# Substitutions in an antibody Fv against a heavy-metal-associated domain

How does an antibody grip a surface made largely of small and aliphatic side chains, with few charges to pair with? That was the problem posed by a mostly helical site on a bacterial heavy-metal-associated domain-containing protein. All structures and outcomes here were predicted by computation, and none was measured.

Target: MTVDIKSKSIMCSGCAQTITKALMGVIGVKSVSVDVPKKTVTVDFDERTTSELVLRTVMIGAGYPPDA

Starting Fv: VH: EVQLVESGGGLIQPGGSLRLSCAASGLTYDLDFMSWVRQAPGKGLEWVSVLSFVGRPNYAGSVKGRFTISRDNSKNTLYLQMNSLRAEDTAVYYCARLDIGTLAAVWGQGTTVTVSS VL: DIQMTQSPSSLSASVGDRVTITCRASQSIWDLLNWYQQKPGKAPKLLIYAASKLKSGVPSRFSGSGSGTDFTLTISSLQPEDFATYYCQQFMYYLKLTFGPGTKVDIK

Structure prediction before any mutation:
């Protein structure tokens, strides 16, 4: 399953690296990509193992809160 | 099973300092928020401080500048350094952990801090 | 800051009653809301997480609903062990964890 999560806090490639590292640490995440100009994180994950709510919570903890 | 045990509470005069500890055991997942929550006698729960898994802290306005949250991962222990204590800081202090993978929370049994002349 | 309110502040009910407690956030918090039960002298116990998900081992008479700003905890048939204080809690974008003021459920 693939979701897009937007965060206006994403400003640079350093943000992308931090987000990718945090999300790849979640059991059930298959891949992460970050589009810095669009401020969008795309996550492919196993929905039986994790959820979008978990992914959003990880982004909060890493310092990149998703847009409301 | 995750267990949390708080310690370091006691009786202290206003203006004094205490350091609370929260020892965690049974951790199987390292993505978490760890927090301190307090409850004054006869009152509701009040969030005090949180520390994210990347070490980012935040504080309630009432304690900001006086309290410092920290964590020693080698000992699986969360700390709350409390300085410039006031009578209104009198409460039971709970340690709580939110596991991000499950969104489940566990709590310790609390340690009592009494700030009195 | 997000402010949390709960209604009612207290209620009296009989065993077997259906009890409904509401929680309101001052701005949208999505489903980032937990419900806790606390008995006197005890630490809070998690009942519901992510607005509607029942924690393992919690009886099915407890349920949660809502999203955004308005949330409800329901006890379908109140039992003697359910007399306690219930708190909602949000965890929000800026590492702030705010509790509602609590709802005390007493025996009638």
């Amino acid at each position: 399953m693939t979701v897009d999560i937007k965060s206006k806090s994403i400003m640079c490639s350093g943000c992308a690296q931090t987000i990718t590292k945090a999300l790849m640490g979640v059991i059930g995440v298959k891949s992460v990509s970050v589009d810095v100009p669009k401020k969008t994180v795309t996550v492919d994950f196993d929905e039986r193992t994790t959820s979008e709510l978990v992914l959003r919570t990880v982004m909060i903890g890493a310092g990149y809160p998703p847009d409301a | 099973e995750v267990q949390l045990v708080e310690s370091g509470g006691g009786l202290i005069q206003p203006g004094g300092s205490l350091r609370l500890s929260c020892a965690a055991s049974g951790l199987t997942y390292d993505l978490d928020f760890m927090s301190w929550v307090r409850q004054a006698p006869g009152k509701g729960l009040e969030w005090v401080s949180v520390l994210s898994f990347v070490g980012r802290p935040n504080y309630a306005g009432s304690v900001k500048g006086r309290f410092t949250i920290s964590r020693d991962n080698s000992k699986n222990t969360l700390y709350l350094q409390m300085n410039s204590l006031r009578a209104e800081d009198t409460a039971v202090y709970y340690c709580a952990r939110l596991d991000i993978g499950t969104l489940a929370a566990v709590w310790g049994q609390g340690t009592t801090v009494t700030v009195s002349s | 800051d997000i402010q949390m309110t709960q209604s009612p502040s207290s209620l009296s009910a009989s065993v077997g009653d259906r009890v409904t407690i509401t929680c309101r956030a001052s701005q949208s918090i999505w489903d980032l809301l937990n419900w806790y039960q606390q008995k006197p002298g005890k630490a809070p116990k998690l009942l519901i997480y992510a607005a509607s998900k029942l924690k393992s081992g919690v009886p099915s008479r407890f349920s949660g609903s809502g999203s955004g700003t308005d949330f409800t905890l329901t006890i379908s048939s109140l039992q003697p062990e359910d007399f306690a204080t219930y708190y909602c809690q949000q965890f929000m974008y800026y590492l702030k964890l705010t509790f509602g003021p609590g709802t005390k459920v007493d025996i009638k």

Binder residues are marked VH or VL and numbered sequentially along each chain; unmarked residues belong to the target. Each round was compared with the parent, the best design up to that point.

## Round 1: VH p.Leu103Asn

Taking on VH p.Leu103Asn brought a predicted loss of binding. The CDR-H3 leucine had rested against Leu53, Val54 and Thr57, a largely nonpolar patch that probably suited an amide poorly. The variant could not be placed reliably.

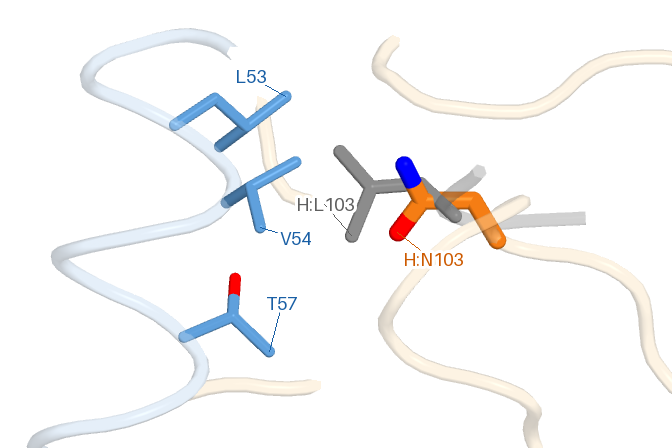
VH p.Leu103Asn, with the old side chain gray, the new one orange, and target Leu53, Val54 and Thr57 blue. Each close-up shows one of several predicted models, with close polar atoms joined by dashes; the text follows the consensus of the predictions, so the two can differ.

## Round 2: VH p.Phe33Leu

With VH p.Phe33Leu, the modelled binder underperformed the parent. The CDR-H1 ring had covered Thr57 and Gly61. Glycine leaves backbone exposed for a flat ring to lie on, which branched leucine may have matched badly, although the variant's position was uncertain.

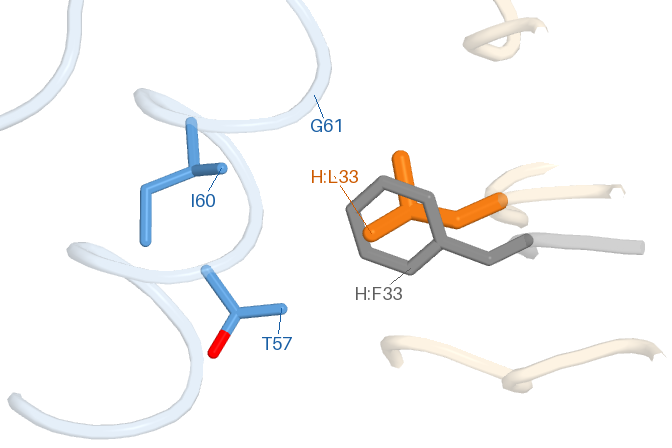
VH p.Phe33Leu beside Thr57, Ile60 and Gly61.

## Round 3: VH p.Ile100Leu + VL p.Trp30Arg + VL p.Tyr93His

Under VH p.Ile100Leu + VL p.Trp30Arg + VL p.Tyr93His, the predicted interface became neither clearly stronger nor weaker, so the parent stayed. VH Leu100 kept isoleucine's contacts with Thr57 and Val58. VL Arg30, like the tryptophan, lay against Arg56, but brought like charges together. VL His93 lost tyrosine's faint touch on Ala68.

Elsewhere, VH Leu31 gained Gly25 and Val58, while VH Phe33 lost Thr57 and VL Leu32 lost Leu53. Gains and losses may have cancelled.

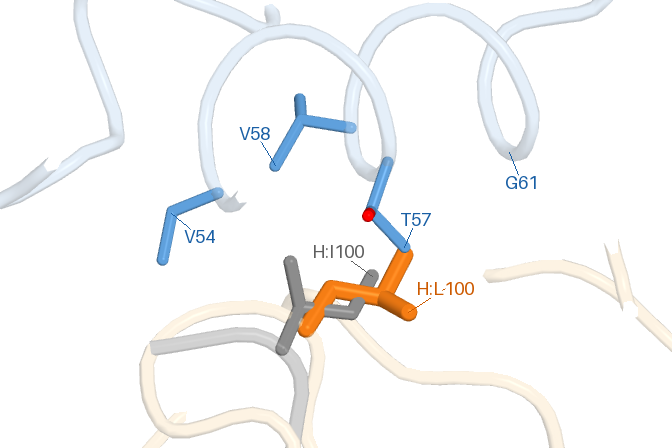
VH p.Ile100Leu beside Val54, Thr57, Val58 and Gly61.

## Round 4: VL p.Trp30Leu

With VL p.Trp30Leu in place, the target was predicted to be engaged worse than by the parent. The CDR-L1 tryptophan had lain against Arg56, and an indole can attract a cation as leucine cannot. This remained an inference, since no dependable complex emerged.

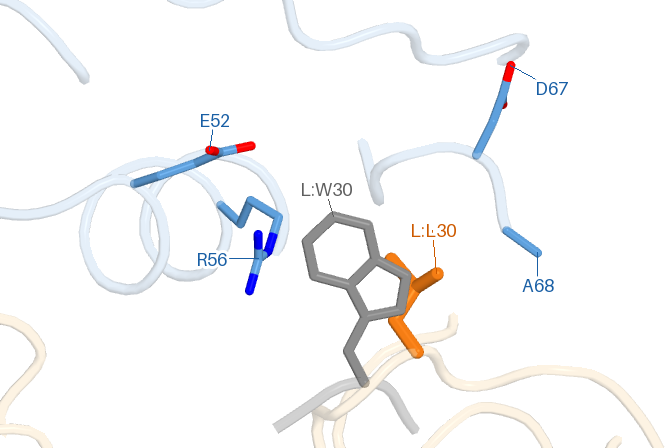
VL p.Trp30Leu near Glu52, Arg56, Asp67 and Ala68.

## Round 5: VL p.Asp31Glu

The VL p.Asp31Glu substitution enhanced predicted affinity and was carried forward. Both acids touched Leu53 from CDR-L1. Glutamate offers the same charge on a longer arm, but the contacts did not explain the gain.

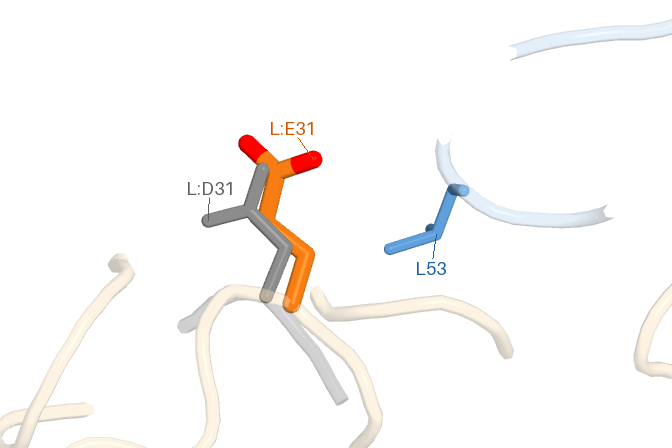
VL p.Asp31Glu beside Leu53.

## Round 6: VH p.Phe33Gln

Taking on VH p.Phe33Gln resulted in a computed loss of binding. Where the ring had covered Thr57 and Gly61, glutamine made no lasting contact. Together with round 2, this suggested a need for an aromatic face.

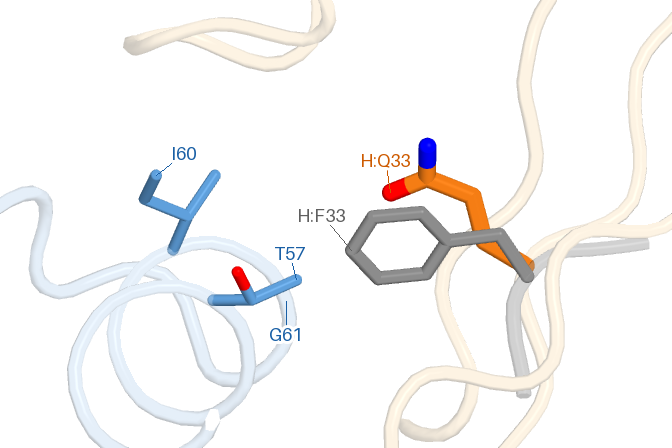
VH p.Phe33Gln near Thr57, Ile60 and Gly61.

## Round 7: VH p.Ile100Leu

With VH p.Ile100Leu alone, the modelled binder outperformed the parent and replaced it. Both isomers met Thr57 and Val58 from CDR-H3. However, VH Tyr29 gained a hydrogen bond to the Gly25 backbone and VH Leu31 reached Gly25 and Val58, while VL Leu95 eased off Ile60. Moving the side chain's branch point may have let CDR-H1 settle closer.

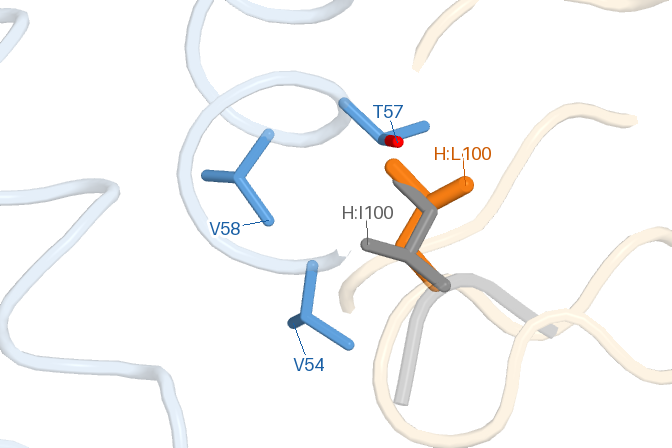
VH p.Ile100Leu beside Val54, Thr57 and Val58.

## Round 8: VL p.Leu32Tyr

Under VL p.Leu32Tyr, the predicted interface became weaker. The CDR-L1 leucine had touched only Leu53; tyrosine also reached Ile60 and Arg56, hydrogen-bonding to the latter. These added contacts did not explain the loss, though accommodating the larger ring may have carried a cost.

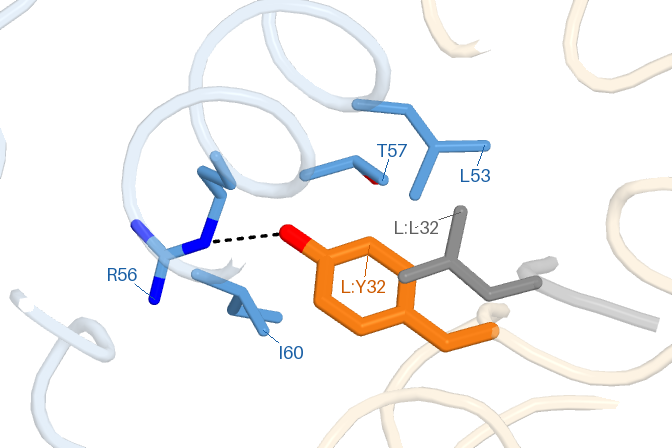
VL p.Leu32Tyr beside Leu53, Arg56, Thr57 and Ile60.

## Round 9: VH p.Leu31His

With VH p.Leu31His in place, predicted engagement was about as good as the parent's, and the parent stayed. Histidine kept Val58 and exchanged packing at Gly25 for a hydrogen bond to the Ala22 backbone, while neighbouring VH Tyr29 lost Ile27. The trade appeared roughly even.

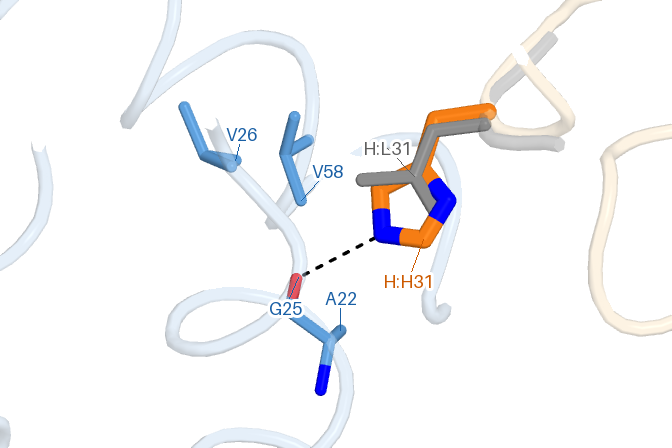
VH p.Leu31His near Ala22, Gly25, Val26 and Val58.

## Round 10: VH p.Tyr29Arg

The VH p.Tyr29Arg substitution reduced predicted affinity. Tyrosine had hydrogen-bonded to the Gly25 backbone and leaned on Ile27. Arginine held neither, and VH Leu31 lost Val58, suggesting that a flexible, charged chain could not steady CDR-H1 as the ring had.

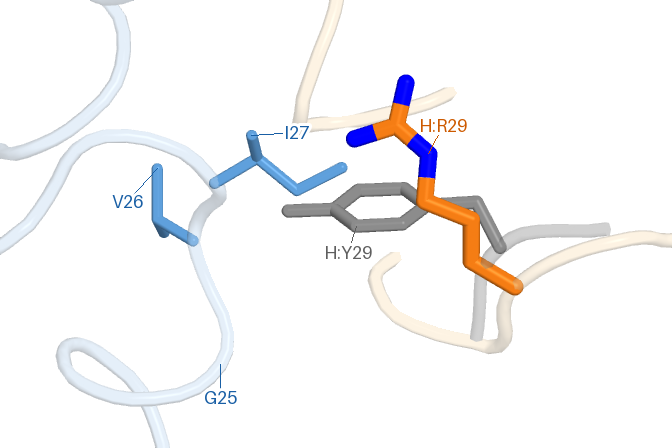
VH p.Tyr29Arg near Gly25, Val26 and Ile27.

## Round 11: VH p.Val54Ile + VL p.Leu32Ala + VL p.Leu95Met

Taking on VH p.Val54Ile + VL p.Leu32Ala + VL p.Leu95Met brought a large predicted improvement in binding, giving a new parent. VH Ile54 in CDR-H2 kept valine's contact with Ala62. VL Ala32 now only grazed Leu53, which VL Glu31 also released. In CDR-L3, VL Met95 brushed Ile60, where leucine had brushed Ile60 and Gly61.

These contacts did not account for the gain. Better filling near Ala62 or less crowding near Leu53 was plausible, but no single substitution could be credited.

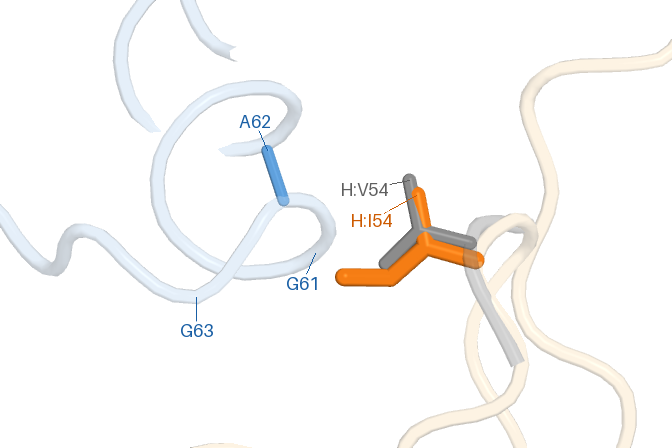
VH p.Val54Ile beside Gly61, Ala62 and Gly63.

## Round 12: VH p.Tyr29Met + VH p.Arg56His + VL p.Ala32Met

With VH p.Tyr29Met + VH p.Arg56His + VL p.Ala32Met, the modelled binder greatly underperformed the parent. VH Met29 only skimmed Gly25 and Val26, giving up the hydrogen bond and Ile27, and VH His56 lost Gly63. VL Met32 spread over Leu53, Arg56 and Ile60, echoing round 8, while VL Tyr94 gained Gly63. Any of the substitutions could have contributed.

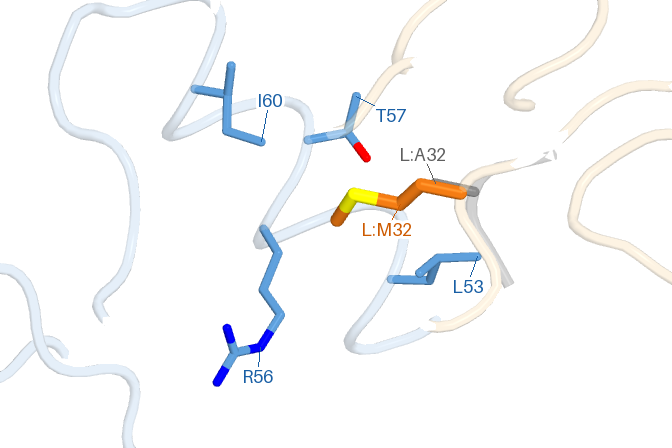
VL p.Ala32Met beside Leu53, Arg56, Thr57 and Ile60.

## Round 13: VH p.Phe33Leu + VH p.Arg56Glu + VL p.Phe91Tyr

Under VH p.Phe33Leu + VH p.Arg56Glu + VL p.Phe91Tyr, the predicted interface became much weaker. VH Leu33 lost Thr57 and scarcely reached Gly61, the charge-reversed VH Glu56 loosened from Gly63, and VL Tyr91 kept Thr57. Round 2 made VH Leu33 a likely contributor.

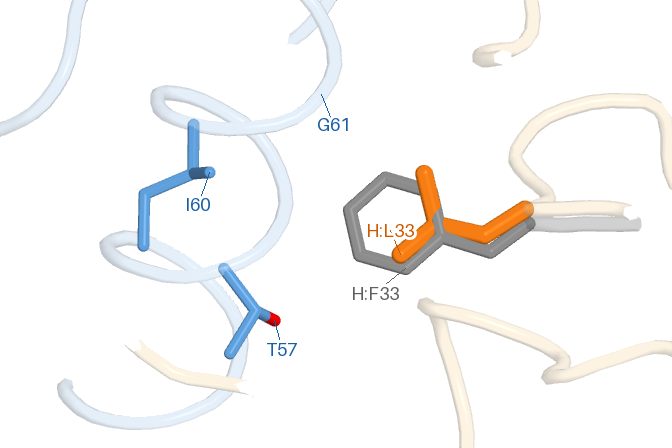
VH p.Phe33Leu near Thr57, Ile60 and Gly61.

## Round 14: VH p.Ser52Asn

With VH p.Ser52Asn in place, predicted engagement was far worse than the parent's. Asparagine preserved serine's packing and backbone hydrogen bond at Gly61, but VH Arg56 lost Gly63. The larger side chain perhaps disturbed the fit of CDR-H2.

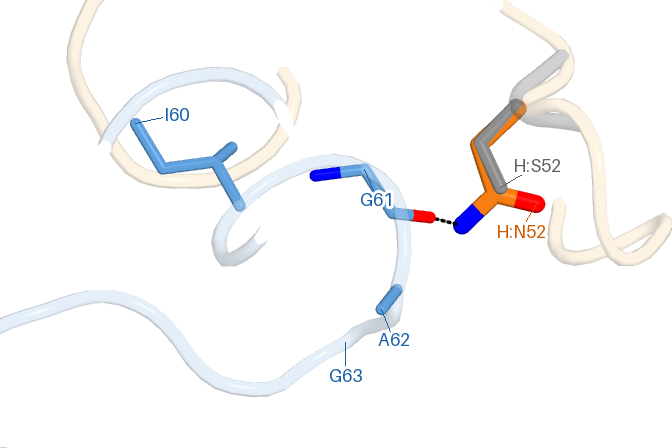
VH p.Ser52Asn beside Ile60, Gly61, Ala62 and Gly63.

## Round 15: VH p.Phe53Met

The VH p.Phe53Met substitution sharply reduced predicted affinity. The CDR-H2 ring had bridged Ala22, Val58, Gly61 and Ala62. Methionine retained only Gly61 and Ala62, and VH Leu31 lost Val58. Hydrophobicity without the ring's breadth was apparently insufficient.

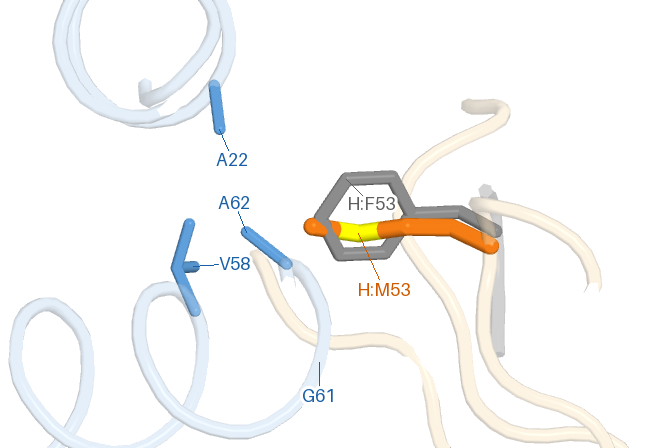
VH p.Phe53Met among Ala22, Val58, Gly61 and Ala62.

## Round 16: VH p.Ile54Met + VH p.Leu100Phe + VL p.Ala50Leu

Taking on VH p.Ile54Met + VH p.Leu100Phe + VL p.Ala50Leu brought a large predicted loss of binding. VH Ile54 had met Ala62, VH Leu100 had met Thr57 and Val58, and VL Ala50 in CDR-L2 had grazed Leu53. Crowding was possible, but without a trustworthy structure the cause stayed unresolved.

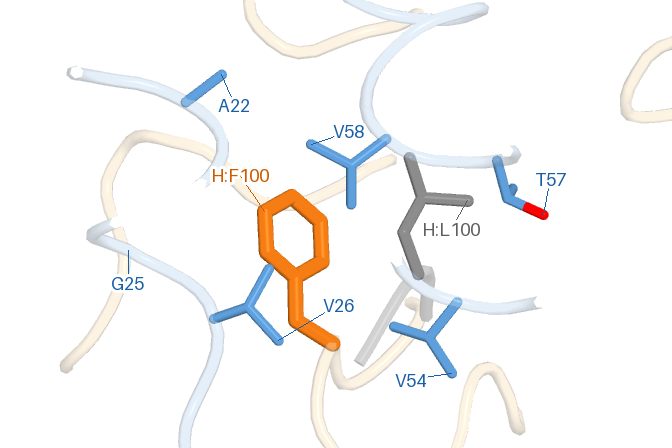
VH p.Leu100Phe near Ala22, Gly25, Val26, Val54, Thr57 and Val58.

## Round 17: VH p.Ser52Tyr + VH p.Leu103Met + VL p.Tyr94Phe

With VH p.Ser52Tyr + VH p.Leu103Met + VL p.Tyr94Phe, the modelled binder fell far below the parent. It also sat differently on the target. VH Tyr52 lost the Gly61 hydrogen bond, VH Met103 held only Val54, and VL Phe94 left Pro65 for Thr57, Val58 and Gly61. Bulk at VH 52 may have forced the shift, though its effect was not isolated.

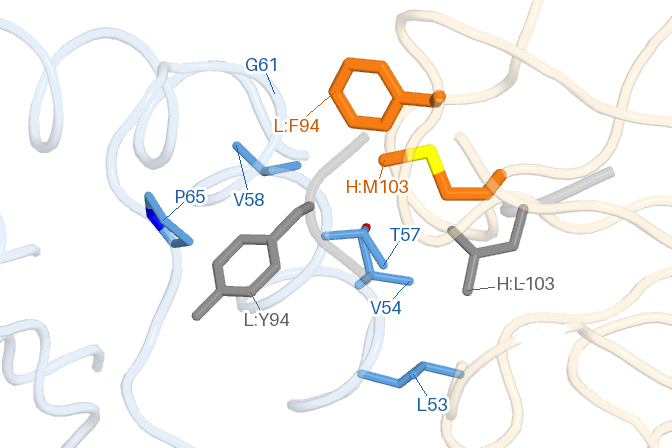
VH p.Leu103Met + VL p.Tyr94Phe with Leu53, Val54, Thr57, Val58, Gly61 and Pro65.

## Round 18: VH p.Leu103Asp

Under VH p.Leu103Asp, the predicted interface became far weaker. Leucine had covered Leu53, Val54 and Thr57, and, as with asparagine, the variant found no convincing placement. Burying a carboxylate there would probably have cost hydration without supplying a partner charge.

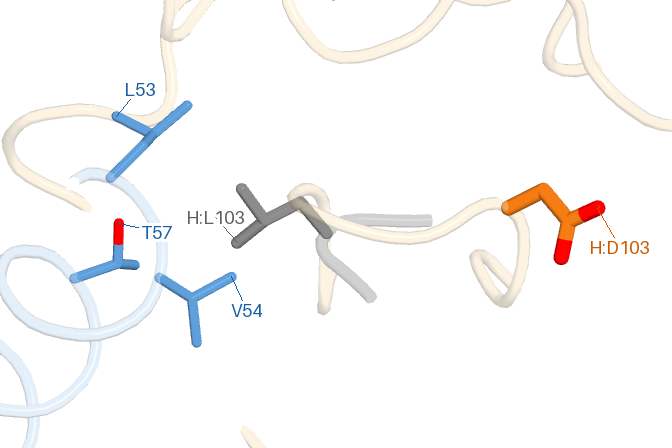
VH p.Leu103Asp laid onto the parent's pose, beside Leu53, Val54 and Thr57.

## The resulting design

The best design came from round 11 and was predicted to bind far better than the start, with a confidently modelled interface. It carried VH p.Val54Ile + VH p.Ile100Leu + VL p.Asp31Glu + VL p.Leu32Ala + VL p.Leu95Met.

Final Fv: VH: EVQLVESGGGLIQPGGSLRLSCAASGLTYDLDFMSWVRQAPGKGLEWVSVLSFIGRPNYAGSVKGRFTISRDNSKNTLYLQMNSLRAEDTAVYYCARLDLGTLAAVWGQGTTVTVSS VL: DIQMTQSPSSLSASVGDRVTITCRASQSIWEALNWYQQKPGKAPKLLIYAASKLKSGVPSRFSGSGSGTDFTLTISSLQPEDFATYYCQQFMYYMKLTFGPGTKVDIK

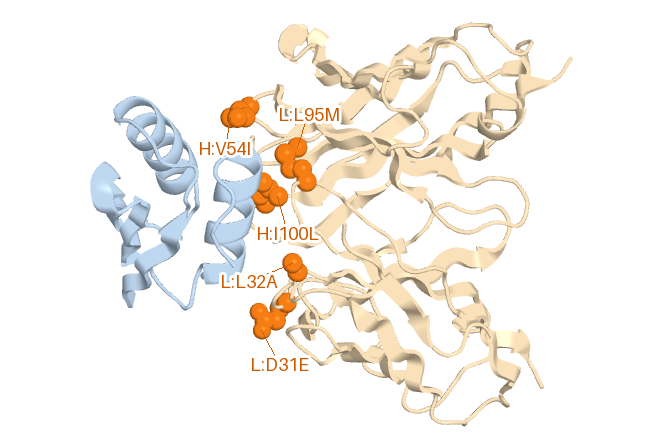
The whole final complex, with the target pale blue, the binder pale orange and side chains that differ from the start as orange spheres.

## What this target wants from a binder

The predictions favored closely fitted nonpolar side chains along the target helix: VH Leu103 over Leu53, Val54 and Thr57, VH Leu100 over Thr57 and Val58, and the rings of VH Phe33 and VH Phe53 around Gly61. They also favored backbone hydrogen bonds from small VH Ser52 to Gly61 and from VH Tyr29 to Gly25, along with VL Trp30 against Arg56.

Glutamate was preferred to aspartate at VL 31, and VH 31 accepted leucine or histidine. VH Ile54, VL Ala32 and VL Met95 were supported only as a set, and VH Arg56 was never substituted alone.

The predictions disfavored polar residues at VH 103, loss of the rings at VH 29, 33 and 53 or VL 30, and bulk at VH 52 or VL 32, even where a larger side chain added contacts.